# Fitting a minibinder to an AraC effector-binding domain

The surface this binder covers is a helix with exposed hydrophobic side chains, bordered by loops and by several lysines and arginines. It belongs to an AraC effector-binding domain-containing protein from Bacillota. The 77-residue minibinder meets it with two helices and the loop between them.

Target sequence: MNVPFRIEQRESFRVIGYCLHTTNKRKKGRKEIPLLWNEFKEKDFQSTLMPMMNQEPFGLFGISVYNTYEDDSHKFDYYIAVSSHMTIDNELDSYIVPAMTWAVFPCTIETIGKTEVQAITKWLPKSRYKPLNSGYITGRMKSGAPDIQYYGQDGIVEIWIGVTEK

Starting binder: MSIEEIKKAIEEEYNQNKSDFETFILSFLDALAMSDADDDEDEPYAVTDEDKEDANEVIKEYISRLEELQSLLEALQ

Here is the predicted structure of the unmutated complex.
């Protein structure tokens, strides 16, 4: 069975939200990112971000941003954020998602991990597209493209992978 | 089509398949590294035996194709 996907060309957009500085060494990011999401829910940080959501694409983003640390390629930043052009204070951070061709994989909260693996094992070998993030541990070999999980309205969940045509 | 044009086309196909294979391997190795649970932590998703079987089939297909293209190039020397 083929993995459902679509290709979208998007202009850059700015997100604002909560930023975690972490690393792929010793699986630290795999431990800290779920803790950030738990804190986000427990402290109701969504109530802070919802009023700030004022531009497309509407929804909530989990964004892994690579190649921001010249001295250590295992370090990366993770954002829980919304698309916004509002001015922010010291508590929040901003990031500009680059203009990009996205391969978009619809899924559910429960199937995010499965979908990421199937994009590699079933979609990638047959694709006319090449992922910008293909790499040793994290798929971030100097492309600068972020990896995105998108949580939209009506329970929509999507994985966005930056690509280029072969 | 001249023999040289045929050889160039086969070389280009070989190089494309090699690049695709390298991309696949690097991507799957990242999935495996993220899935490793030897430290007894619960994971939302682990690379399954089915995923590994799928990857083995992909690897076999790339290797077979590269060997076929290399044999064709040798025959055209």
């Amino acid at each position: 069975m083929n993995v459902p996907f679509r290709i979208e060309q998007r202009e850059s957009f700015r997100v604002i939200g909560y930023c975690l500085h972490t690393t792929n060494k010793r699986k630290k990011g795999r431990k800290e990112i779920p803790l950030l999401w738990n804190e986000f829910k427990e402290k109701d940080f969504q109530s802070t971000l919802m009023p700030m959501m004022n531009q497309e694409p509407f929804g909530l983003f989990g964004i892994s941003v690579y190649n921001t640390y010249e001295d250590d390629s295992h370090k990366f930043d993770y954002y829980i954020a919304v698309s916004s052009h509002m001015t922010i204070d010291n508590e929040l951070d901003s990031y500009i998602v680059p203009a990009m061709t996205w391969a978009v994989f619809p899924c559910t909260i429960e199937t995010i991990g499965k979908t990421e693996v199937q994009a590699i094992t079933k979609w990638l070998p047959k694709s006319r597209y090449k992922p910008l993030n293909s790499g040793y541990i994290t798929g971030r070999m100097k492309s600068g493209a972020p990896d995105i999980q998108y949580y939209g309205q009506d329970g929509i969940v999507e994985i966005w992978i930056g690509v280029t045509e072969k | 089509m001249s023999i040289e044009e045929i050889k160039k086309a086969i070389e280009e196909e070989y190089n494309q398949n090699k690049s695709d294979f390298e991309t696949f391997i690097l991507s799957f190795l990242d999935a495996l590294a993220m899935s490793d649970a030897d430290d007894d932590e619960d994971e939302p998703y682990a690379v399954t035996d089915e995923d590994k079987e799928d990857a083995n089939e992909v690897i076999k297909e790339y290797i077979s194709r590269l060997e076929e293209l290399q044999s064709l190039l040798e025959a055209l020397q």

All structures and outcomes here come from computer prediction, and none has been checked by experiment. Each mutant is made from the running best and compared with it.

## The middle of the first helix

What does F24I do in the binder's first helix? It comes out far behind in the prediction. F24 lies against target I120 and P125, and with isoleucine the model cannot place the binder reliably. Both side chains are hydrophobic, so the broad aromatic ring may be what matters.

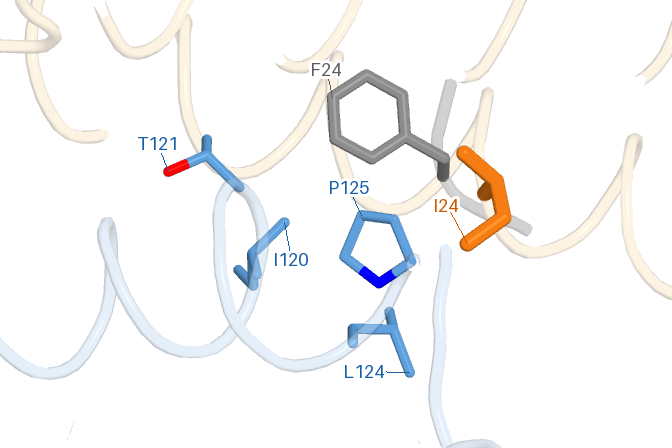
F24I beside target I120, T121, L124 and P125, with the old side chain gray, the new one orange and target residues blue. Only one of the repeated predictions is pictured each time, with dashes for its possible hydrogen bonds; the discussion ignores those that don't recur across predictions.

How does S27L+V58A, with an edit in each helix, compare? It scores above the starting design and becomes the running best. Binder S27 meets only target I120, whereas leucine also reaches P131 and S134. Binder A58 keeps valine's contact with target P125, and binder F24 and Y62 pick up target L124 and P125, respectively. Leucine plausibly covers this largely nonpolar patch better, though the two edits are not tested separately.

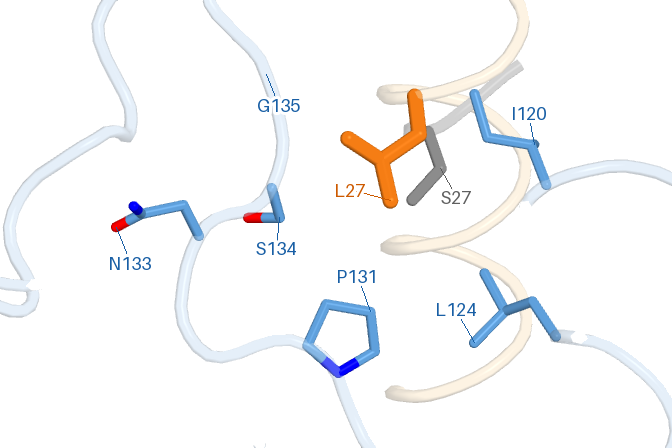
S27L among target I120, L124, P131 and S134.

## The first helix and the target's loops

What happens with T23A+L26E? The calculation rates it about level with the running best, which stays. Binder position 23 gives up target S134 and only grazes K130. Binder L26 rests against target R140, while glutamate forms a salt bridge there and a hydrogen bond to target S134. Binder D20 loses its salt bridge to target K130, so gains and losses may cancel.

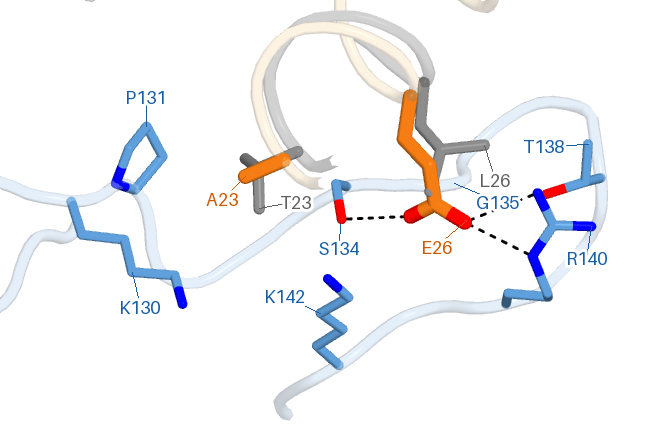
T23A+L26E near target K130, S134, G135 and R140.

And M34E, at the end of the first helix? The prediction is essentially unchanged, and methionine stays. The binder's backbone hydrogen bond to target R30 survives, while side-chain contact shifts from that arginine to target Y136, with a new hydrogen bond. This position seems to accept either a nonpolar or an acidic chain.

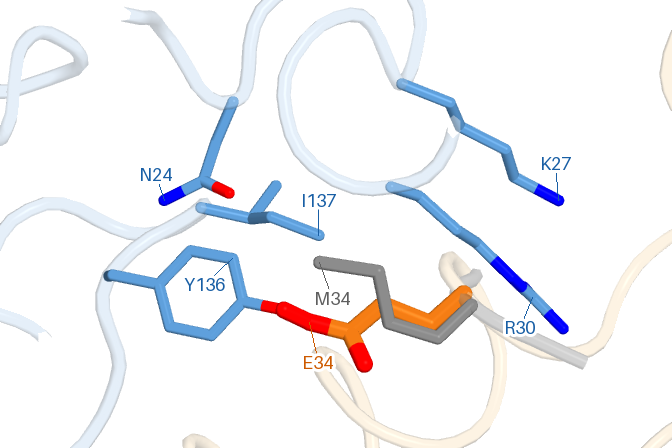
M34E near target K27, R30 and Y136.

## Along the target's hydrophobic patch

Where does L27M land? It ties with the running best, so leucine remains. Methionine touches the same target residues, I120, P131 and S134, suggesting that a flexible hydrophobic chain of similar size does the same job.

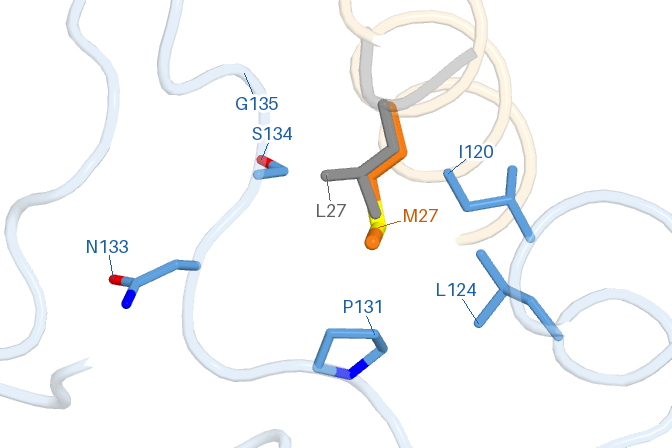
L27M among target I120, P131 and S134.

How does the binder take F24V? The calculation strongly disfavors it. Phenylalanine spans target I120, L124 and P125, but valine reaches only L124, and binder L27 loses target P131. As with isoleucine, a smaller branched side chain apparently cannot cover what the ring does.

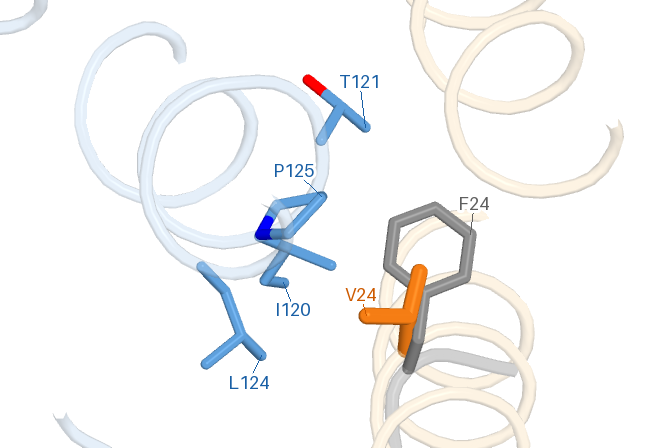
F24V beside target I120, L124 and P125.

What about A31G, further along the same helix? It is predicted to destabilize the complex. Binder A31 just brushes target V117 and I120, and glycine holds no lasting contact. The cost could come from the missing methyl group, from glycine's tendency to loosen helices, or from both.

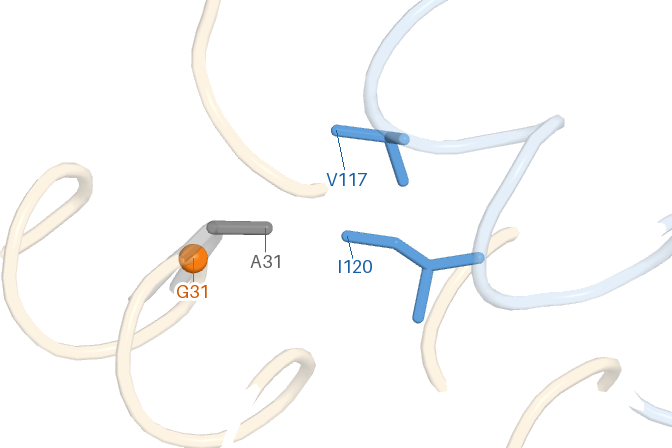
A31G opposite target V117 and I120.

How does F24I fare with L27 and A58 in place? It scores far below the running best. The ring's contacts with target I120, L124 and P125 give way to a complex the model cannot settle on. The added leucine next door evidently does not make up for the ring.

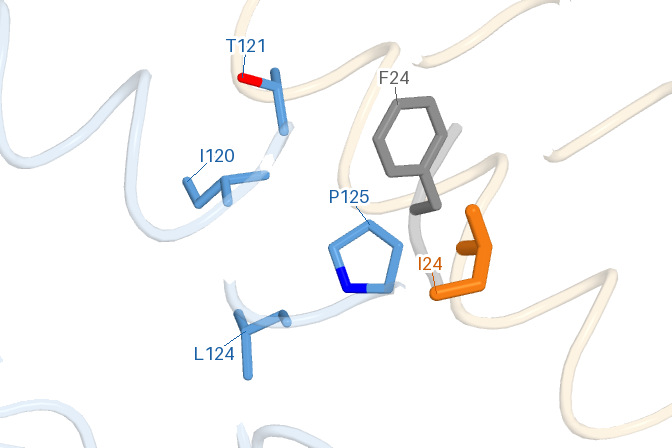
F24I beside target I120, T121, L124 and P125.

What follows from L27I? This mutant comes out behind in the prediction. Isoleucine still meets target I120, P131 and S134, but binder F24 loses target L124 and binder D20 loses its salt bridge to target K130. Since leucine and methionine perform alike, branching next to the backbone is a likely cause, perhaps by shifting how the helix sits.

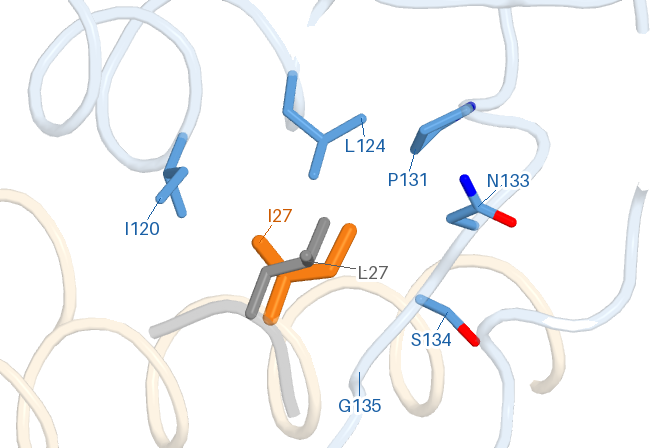
L27I among target I120, L124, P131 and S134.

## The connecting loop

What does E43D do in the binder's loop? The calculation favors it, and it joins L27 and A58 in the new running best. Binder E43, salt-bridged to target R30 in the starting design, has no steady partner by this stage, and aspartate restores that bridge. The backbones of binder S35 and P44 gain hydrogen bonds to target K27 and K114, respectively, while binder Y45 leaves target K114 and V117. The shorter acid may let the loop settle against these basic residues.

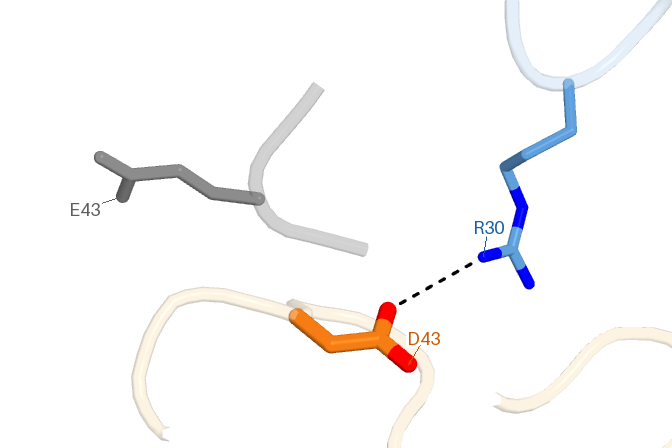
E43D beside target R30, with the old binder laid onto the new pose.

## The second helix

How does D51N compare? It scores about the same, and aspartate is kept. Both side chains lie against target V117, so the negative charge seems dispensable here. Nearby, a salt bridge from binder E50 to target K122 disappears, and one from binder E61 to target K126 appears.

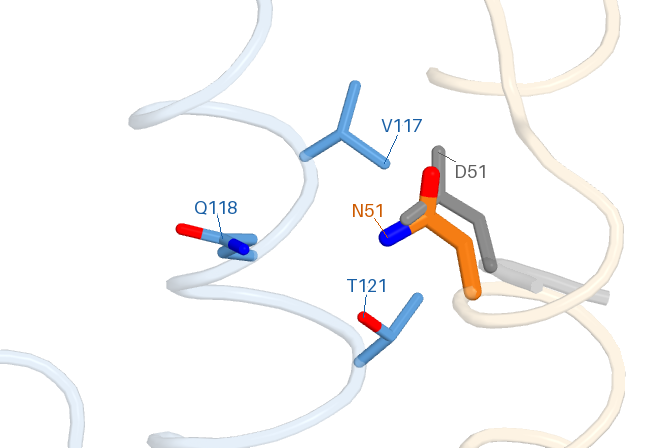
D51N near target V117, Q118 and T121.

What is the effect of A55S+A58I? The pair is predicted to destabilize the complex severely. Binder position 55 still only skims target T121, position 58 still meets target P125, and binder D54 loses contact with target K122. These modest changes do not explain so large a drop. Isoleucine may crowd the proline, or serine may suit the helix poorly, but neither is tested alone.

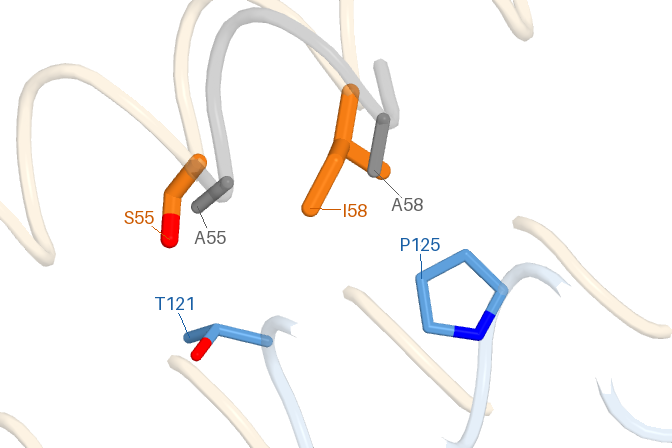
A55S+A58I opposite target T121 and P125.

## Across the first helix and its neighbors

How does D30R+A46P turn out? It scores below the running best. Binder D30 hydrogen-bonds to the backbone of target G135, Y136 and I137. Arginine gives up those bonds for a hydrogen bond to target Y66 and a salt bridge to target D147. Binder position 46 stays at the fringe of target V117, but the loop's backbone bonds to target K27 and K114 vanish. Either the lost carboxylate or a stiffened loop could be responsible.

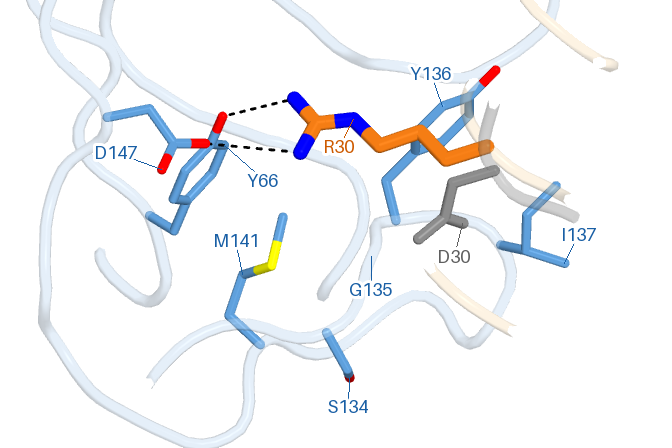
D30R near target Y66, G135, Y136, I137 and D147.

What comes of D20K+M34A, at separate points on the first helix? The calculation disfavors it. Binder D20 forms a salt bridge with target K166, whereas lysine turns to the backbone of target L124 and S127 and lies beside K130. Binder A34 keeps the backbone bond to target R30 and adds one to target K27, which binder S35 loses. A positive charge among the target's lysines is a plausible liability, although alanine may contribute.

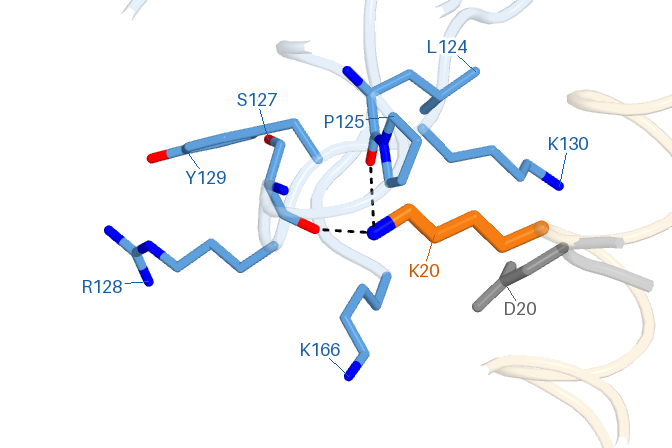
D20K near target L124, S127, K130 and K166.

What does the model make of F24R? It falls far behind, with no dependable placement of the binder. Arginine is long, but it brings a charge to the nonpolar surface of target I120, L124 and P125. Taken with isoleucine and valine, this suggests a need for both bulk and hydrophobicity.

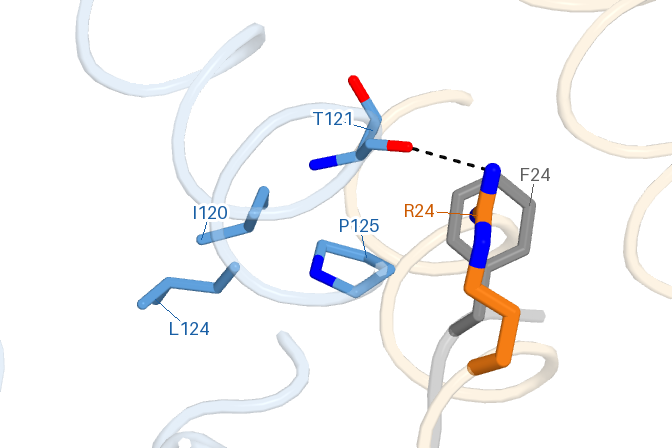
F24R beside target I120, L124 and P125.

And D30R+Y62H? This mutant is heavily disfavored by the calculation. It replaces both the binder aspartate that holds the backbone of target G135 to I137 and the binder tyrosine that rests on target P125. The predicted arrangement is too uncertain to read new contacts from. Both mutants carrying D30R lose ground, which casts suspicion on that edit without isolating it.

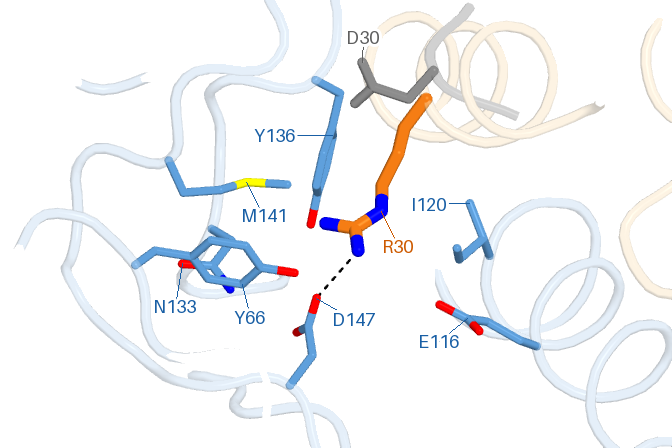
D30R near target Y66, N133, Y136 and D147.

## Around the target's T121

What happens with F28P? It is predicted to destabilize the complex greatly. Binder F28 leans on target T121, and with proline no trustworthy complex emerges. Proline removes the ring and also a backbone hydrogen bond within the first helix, so damage to the helix may matter as much as the lost contact.

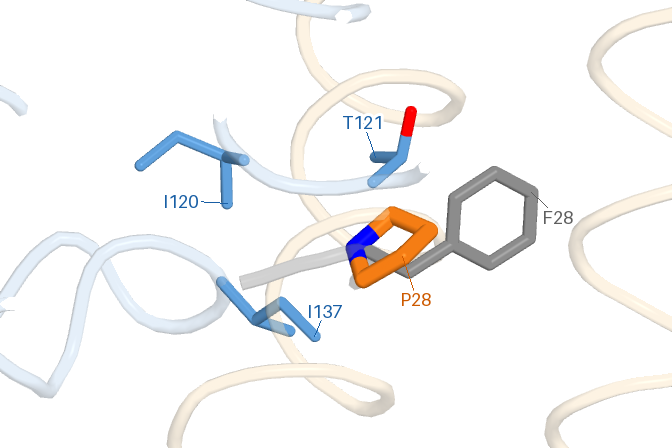
F28P near target I120, T121 and I137.

Where does D51S, in the second helix, leave the binder? It comes out behind in the prediction. Binder D51 sits against target V117, while serine only grazes target V117 and T121. Because asparagine is tolerated, reach probably matters more than charge.

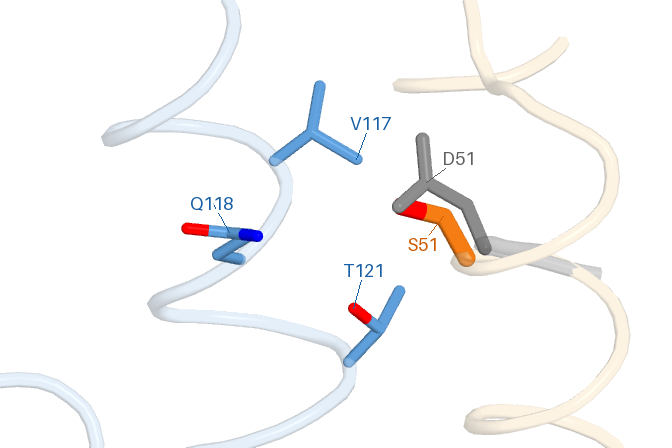
D51S near target V117, Q118 and T121.

## What this target wants

The best design overall carries S27L+E43D+V58A. It scores far above the starting binder, and its interface is predicted with confidence.

Final binder: MSIEEIKKAIEEEYNQNKSDFETFILLFLDALAMSDADDDEDDPYAVTDEDKEDANEAIKEYISRLEELQSLLEALQ

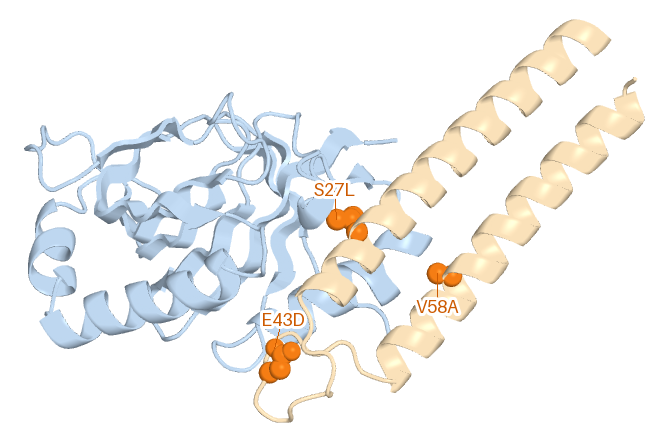
The whole final complex, with the target pale blue, the binder pale orange and the S27L+E43D+V58A side chains as orange spheres.

The predictions favor a hydrophobic center over target I120, L124, P125 and P131. Binder F24 is the clearest requirement, since isoleucine, valine and arginine all fall far behind. Binder position 27 does best with leucine or methionine, rather than isoleucine. Keeping binder F28 and A31 is favored over putting proline or glycine into that helix. On the second helix, the best design sets A58 and Y62 against target P125, with A55 nearby, though these positions are tested only in pairs.

Around this center, the predictions favor acids facing the target's basic residues. Binder D43 pairs with target R30, binder D20 with target K166, and binder E50 and D54 with target K122. Binder D30 holds the target backbone from G135 to I137, and binder position 51 needs the reach of aspartate or asparagine to meet target V117. Positive charges at binder positions 20 and 30 look best avoided, again on paired evidence. New polar contacts from binder positions 26 and 34 bring no predicted gain, so an added contact does not by itself make a better design.